User: The target is a DUF4926 domain-containing protein from Deinococcus, possibly a single domain of it: MTEWTSYAAGMELLDTVRLNQDLPNKGLRAGAVGVIVEVYTSPDYAYEVEFVNDDGSTNVMLPLRQEQLDPM

The starting nanobody is: QVQLVESGGGLVQAGGSLRLSCAASGFTFRILQDAWYRQAPGKEREWVAAILVINGRTKYADSVKGRFTISRDNAKNTVYLQMNSLKPEDTAVYYCYVLSKSEYWGQGTQVTVSA

Modelled complex:
């Protein structure tokens, strides 16, 4: 039943986060604000984050590590 | 120009219900998330509930789980907070929050729950 002890996980589903580095291949700059739409725990912690693309064409969604994100 | 218009606050006796609304207009980019926060006098603003637009997943603060329901009407770009079984501790200014390309906050609506 209790599989995951609530040891201080840094970020959770639906948290608002800020990108802390440029990702030019994705059209994103440091400071972009996004939302965690999924949390992965295996093989390592990763966060699926959704951002709004500046060119207005689509949302950008990609897996990021905690060190690439600042909490809001 | 972006606008968030909150409504539905007021005075209610403990055990009562209120429904808050937040109508969003003027957004040129998609809305990713809606949320409600609240701030009681002398306390920090705290998160209450959130909903993801992409898949409708919701999350609630423990203090309101089972009593409050967040929902949205995608056609109207309006988010709701149904508040049931209200307690005096729910007394606060409630703020609408919308995430799009930036964060946007409403002006707040007062909810007062009397014993």
């Amino acid at each position: 039943m209790t599989e995951w002890t609530s040891y201080a996980a840094g970020m959770e589903l639906l948290d608002t986060v800020r990108l802390n580095q440029d990702l030019p291949n994705k059209g994103l700059r440091a400071g972009a604000v996004g939302v965690i739409v999924e949390v992965y725990t295996s093989p390592d912690y990763a966060y699926e984050v959704e951002f709004v693309n500046d060119d207005g064409s689509t949302n950008v969604m990609l897996p990021l590590r905690q060190e690439q994100l600042d909490p809001m | 120009q972006v606008q968030l218009v909150e409504s539905g606050g007021g005075l209610v006796q403990a055990g009562g219900s209120l429904r808050l609304s937040c109508a969003a207009s003027g957004f040129t980019f998609r809305i990713l998330q809606d949320a409600w926060y609240r701030q009681a006098p002398g306390k920090e603003r705290e998160w209450v509930a959130a909903i993801l637009v992409i898949n409708g997943r919701t999350k609630y603060a423990d203090s309101v789980k089972g009593r409050f329901t967040i929902s949205r009407d995608n056609a109207k770009n309006t988010v709701y907070l149904q508040m049931n079984s209200l307690k005096p501790e729910d007394t606060a200014v409630y703020y609408c929050y919308v995430l799009s390309k930036s964060e946007y906050w409403g002006q707040g609506t007062q909810v007062t729950v009397s014993a």

What is the site like?

Reply: Its strands present hydrophobic side chains, including target Leu14, Val33, Val35, Val37 and Val52, alongside acidic ones such as target Glu38 and Glu50. The nanobody meets them with Leu32 in CDR1, Leu52 in CDR2 and Leu99 in CDR3, supported by hydrogen bonds and salt bridges. Numbering is sequential along each chain, not by an antibody scheme. Every structure and binding verdict here comes from computation rather than experiment.

User: Would swapping the starting nanobody for its Ile54Arg variant improve our hit?

Reply: Yes, a predicted improvement. Ile54, in CDR2, rests against target Met61. Arginine keeps that contact and adds a salt bridge to target Glu50, so a long, positive side chain probably suits this acidic spot. This becomes the working design, on which the next step builds.

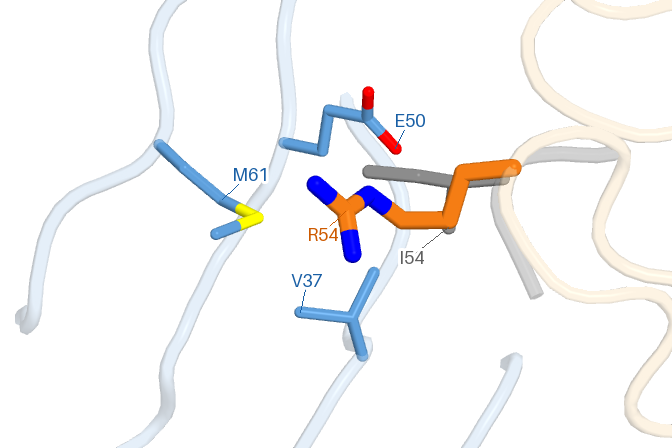
Ile54Arg with target Val37, Glu50 and Met61, showing the old side chain in gray, the new in orange and target residues in blue. In every panel, a dashed line is a polar contact in that particular model; the text follows the consensus of the predictions, so the two can differ.

User: Does the Gln33Thr variant hold on more tightly in the model?

Reply: Seemingly not; its predicted grip loosens. Gln33, in CDR1, hydrogen-bonds to the backbone of target Leu14 and lies against target Val35. Threonine only grazes that valine and appears too short for the hydrogen bond. Gln33 stays.

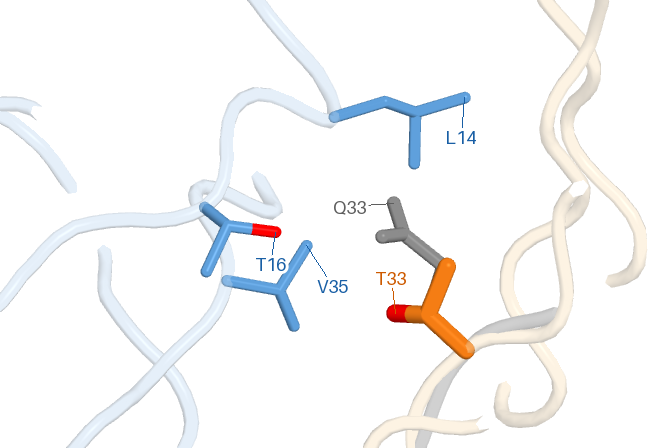
Gln33Thr with target Leu14, Thr16 and Val35.

User: What's the predicted binding outcome of Arg30Pro?

Reply: An improvement. Arg30 only brushes the target, whereas proline settles against target Val52 and Asn59, although binder Phe29 loses touch with that valine. The compact ring may fit better and stiffen CDR1. Pro30 joins the working design.

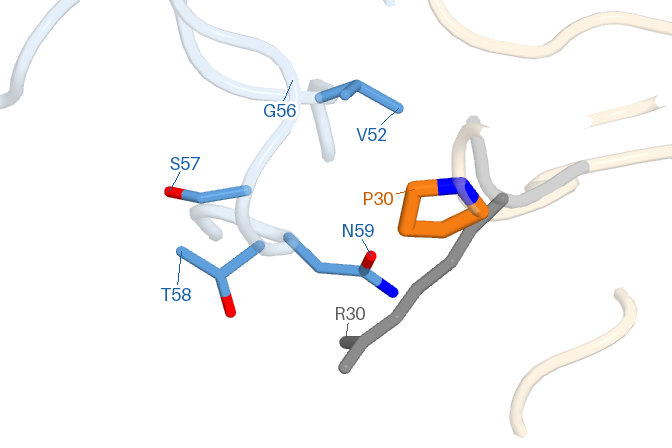
Arg30Pro with target Val52, Thr58 and Asn59.

User: Does Leu32Tyr/Arg54Lys improve the computed affinity?

Reply: No, computed affinity drops sharply. Leu32 nestles among target Val35, Glu50, Phe51 and Val52, and binder Arg54 pairs with that glutamate. The variant cannot be placed reliably. Tyrosine may be too bulky, but this step cannot separate the substitutions, and neither is kept.

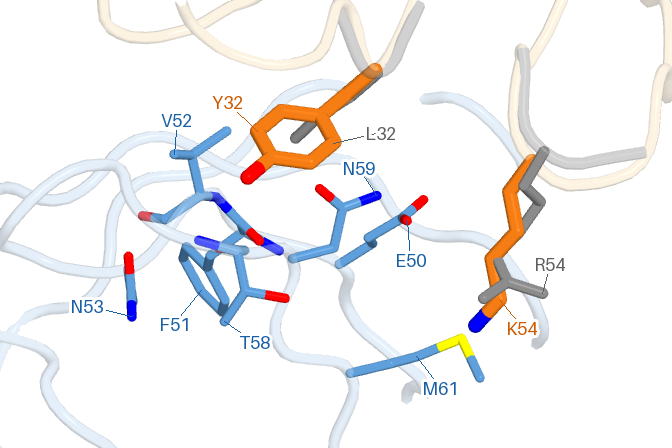
Leu32Tyr/Arg54Lys laid onto the earlier pose, with target Glu50, Phe51, Val52 and Met61.

User: I'm tempted to drop Leu99Lys. Would I miss a better predicted binder?

Reply: No, drop it; predicted binding declines steeply. Leu99 covers target Val33, Gly34 and Val35, and lysine yields no dependable pose. Burying a charge against that nonpolar patch is probably costly.

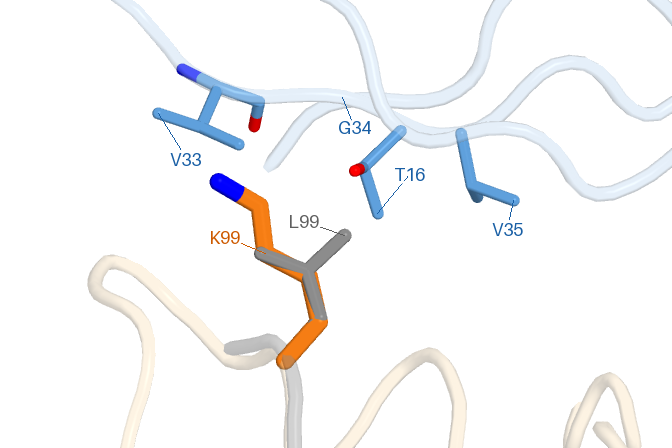
Leu99Lys laid onto the earlier pose, with target Val33, Gly34 and Val35.

User: Would swapping the working design for Tyr97Phe/Leu99Tyr improve our hit?

Reply: No, a large predicted setback. In CDR3, Tyr97, which touches target Thr16, loses its hydroxyl, while a big ring replaces the leucine beside target Val33 and Val35. Crowding is plausible, but the pose is uncertain and neither substitution can be blamed individually. Both are discarded.

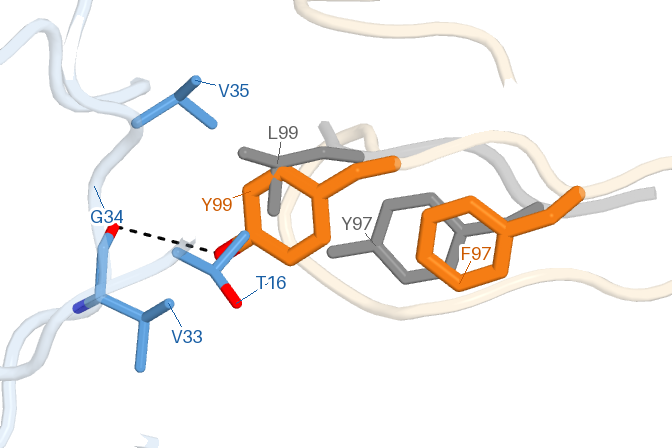
Tyr97Phe/Leu99Tyr with target Thr16, Val33 and Val35.

User: Is the Leu32Phe variant expected to hold on more tightly?

Reply: Seemingly not; its modelled grip loosens greatly. Leucine's fit between target Val35 and Val52 gives way to no trustworthy arrangement. Phenylalanine is also hydrophobic, which suggests that size and shape matter here. Leu32 stays.

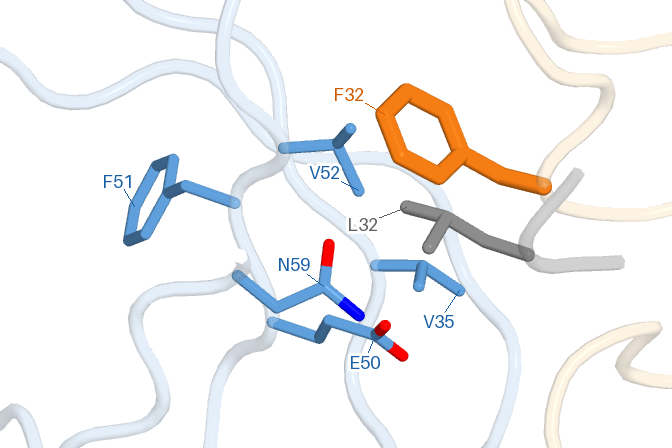
Leu32Phe with target Val35, Glu50, Phe51 and Val52.

User: What's the computed binding outcome of Leu99Glu?

Reply: A large reduction, so it is set aside. The variant's contacts are uncertain, but target Val33, Gly34 and Val35, which leucine covers, probably offer a carboxylate little in return for the water it sheds.

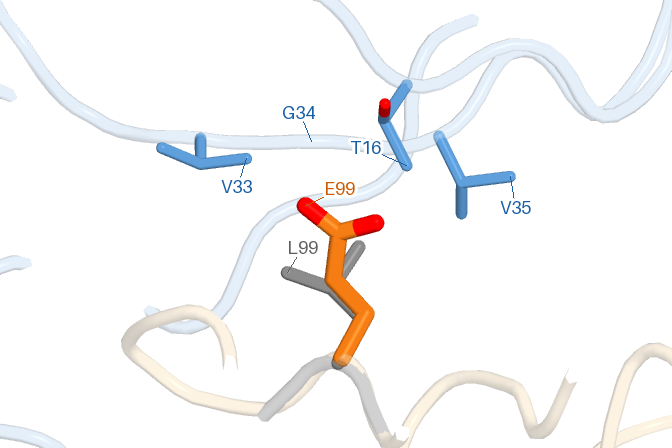
Leu99Glu laid onto the earlier pose, with target Val33, Gly34 and Val35.

User: Can you tell me whether Leu32Asp improves predicted affinity?

Reply: No, predicted affinity drops a long way, and no convincing pose emerges. Short, charged aspartate likely gives up leucine's packing with target Val35 and Val52, and may repel target Glu50. The working design is unchanged.

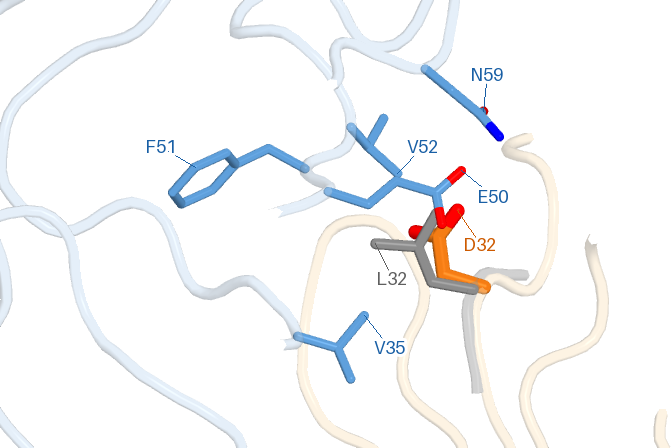
Leu32Asp laid onto the earlier pose, with target Val35, Glu50 and Val52.

User: Would dropping Asn55Asp mean missing a better predicted binder?

Reply: No, it is predicted to bind about the same. Neither residue at this CDR2 position touches the target consistently, which may explain the tolerance. Nearby, binder Arg57 trades contact with target Leu13 for a hydrogen bond to the backbone of target Val37. Asn55 stays.

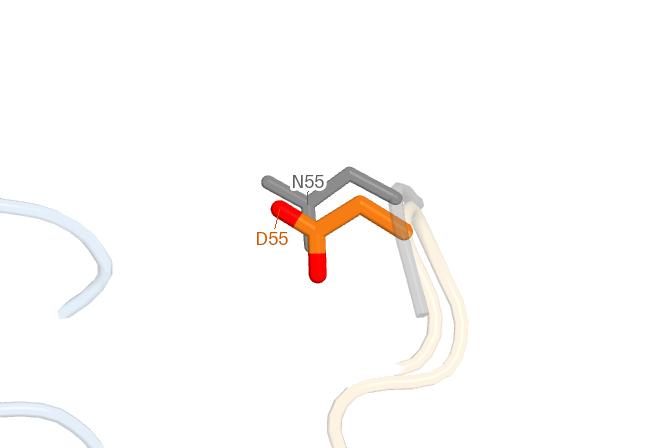
Asn55Asp, with no target residue close enough to be drawn.

User: Would switching to Pro30Arg/Glu103Asn improve our hit?

Reply: No, a major predicted setback. Pro30's contacts with target Val52 and Asn59 become marginal, as do those of Glu103, in CDR3, with target Val33 and Met72. The earlier Arg30Pro step suggests that losing proline contributes, but the share of Glu103Asn is unknown. Neither is adopted.

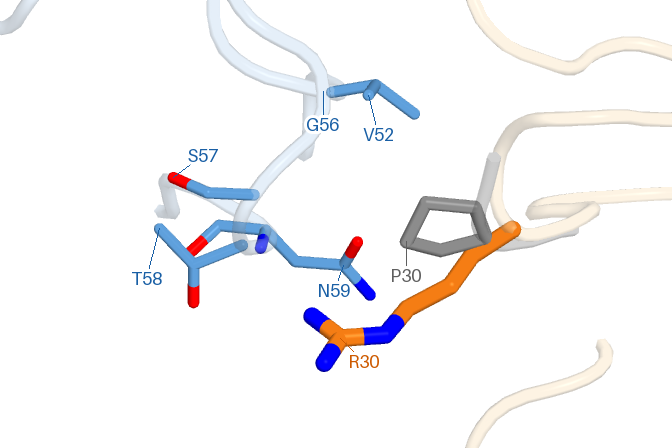
Pro30Arg with target Val52, Thr58 and Asn59.

User: Does the modelled Arg57Leu variant hold on more tightly?

Reply: Seemingly not; its predicted grip stays similar. Leucine preserves this CDR2 position's contact with target Leu13 but loses the salt bridge to target Glu38, so that bridge may add little. The working design retains Arg57.

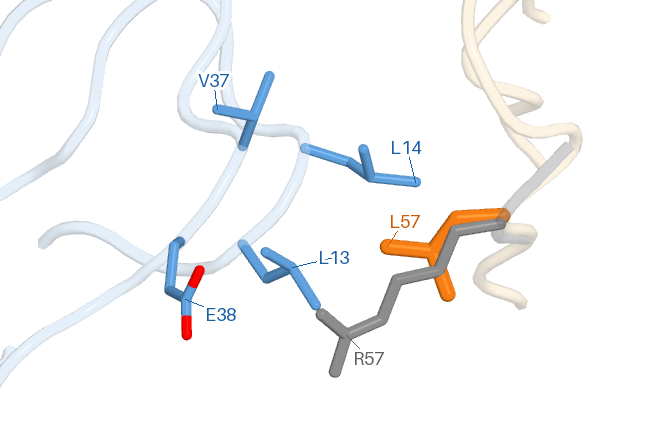
Arg57Leu with target Leu13 and Glu38.

User: What's the expected binding outcome of Leu52Val?

Reply: A large reduction. Leu52 spans target Leu14, Val35 and Val37. The shorter valine misses target Val35, as binder Leu32 now does, and binder Tyr97 leaves target Thr16. Packing may loosen across the interface, beyond any single contact. Leu52 stays.

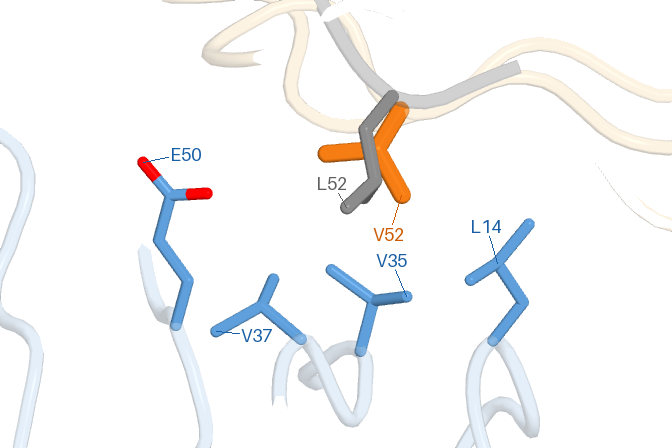
Leu52Val with target Leu14, Val35 and Val37.

User: Does Leu99Arg/Lys101Arg improve modelled affinity?

Reply: No, modelled affinity drops heavily. Of leucine's partners, Arg99 retains only target Val33. Arg101, also in CDR3, forms a salt bridge with target Asp54 but loses lysine's hydrogen bond to that residue's backbone. Earlier steps make charge at binder position 99 the likelier cause, though this pair cannot prove it. Neither is kept.

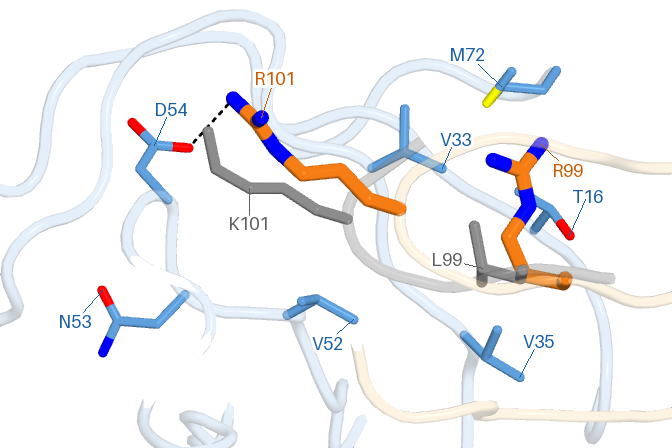
Leu99Arg/Lys101Arg with target Val33, Val35, Val52 and Asp54.

User: I'm tempted to drop Leu99Ile/Lys101Leu. Would I miss a predicted gain?

Reply: No, computed binding is about the same. Isoleucine still meets target Val33 and Val35, exchanging target Gly34 for Thr16. Leu101 keeps target Val52 but gives up target Asp54 and Gly56. The preserved nonpolar contacts may be enough. The working design stands.

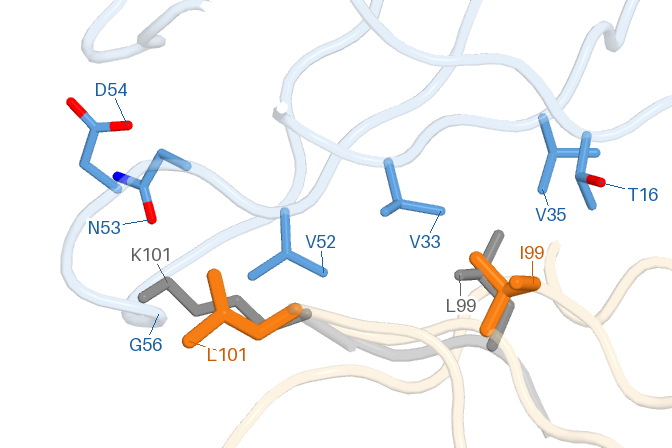
Leu99Ile/Lys101Leu with target Thr16, Val33, Val35, Val52 and Asp54.

User: Would swapping the working design for Leu32His improve our hit?

Reply: No, a severe predicted setback, with no reliable placement. Histidine's flat, polar ring seems a poor match for the space leucine fills between target Val35 and Val52. Leu32 remains.

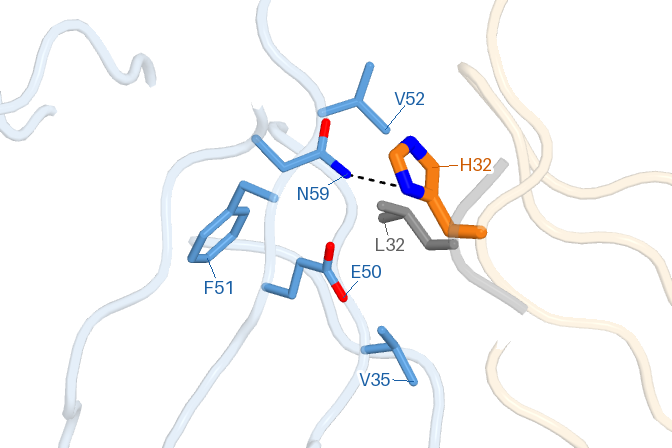
Leu32His with target Val35, Glu50, Phe51 and Val52.

User: Is the Phe29Ser/Leu99Ala variant predicted to hold on more tightly?

Reply: Seemingly yes. Phe29, in CDR1, simply rests on target Gly56, while serine also hydrogen-bonds to its backbone. Ala99 only skims target Val33 and Val35, where leucine makes fuller contact. Elsewhere, binder Glu103 gains a salt bridge to target Arg18, binder Pro30 reaches target Thr58 and binder Arg54 reaches target Val37, while binder Leu52 loses target Val35. Smaller side chains may let the nanobody settle differently, but neither substitution can take the credit alone. Both enter the working design.

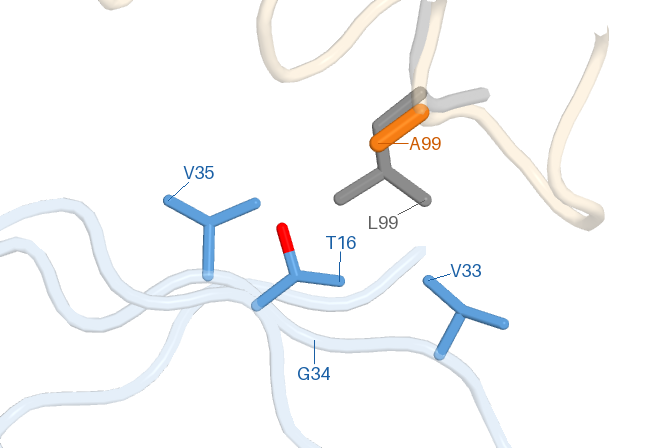
Leu99Ala with target Thr16, Val33 and Val35.

User: Which design comes out best overall?

Reply: The one carrying Phe29Ser/Arg30Pro/Ile54Arg/Leu99Ala, which has a confidently modelled interface and is predicted to bind far better than the start: QVQLVESGGGLVQAGGSLRLSCAASGFTSPILQDAWYRQAPGKEREWVAAILVRNGRTKYADSVKGRFTISRDNAKNTVYLQMNSLKPEDTAVYYCYVASKSEYWGQGTQVTVSA

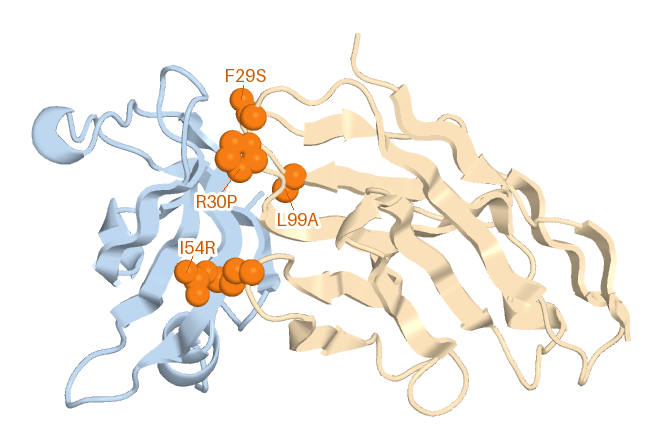
The whole final complex, with the target pale blue, the binder pale orange and side chains that differ from the start as orange spheres.

User: What does this target want from a binder?

Reply: The predictions favor leucines at binder positions 32 and 52 against the hydrophobic strands, with Gln33 reaching the backbone of target Leu14. Around them, they favor compact Pro30 against target Val52 and Asn59, and positive Arg54 beside target Glu50. Binder Ser29 and Ala99 are favored as a pair, and leucine or isoleucine also appears acceptable at 99, suggesting a small to medium aliphatic side chain there.

Binder positions 55, 57 and 101 look more forgiving, though 101 changes only alongside 99. Binder Glu103, paired with target Arg18, seems worth retaining, although its own contribution is not isolated.

The predictions disfavor shortening binder Gln33 or Leu52, placing an aromatic ring or an acid at 32, and putting either charge at 99. A bulky ring at 99 is also suspect, though it appears only in a double substitution.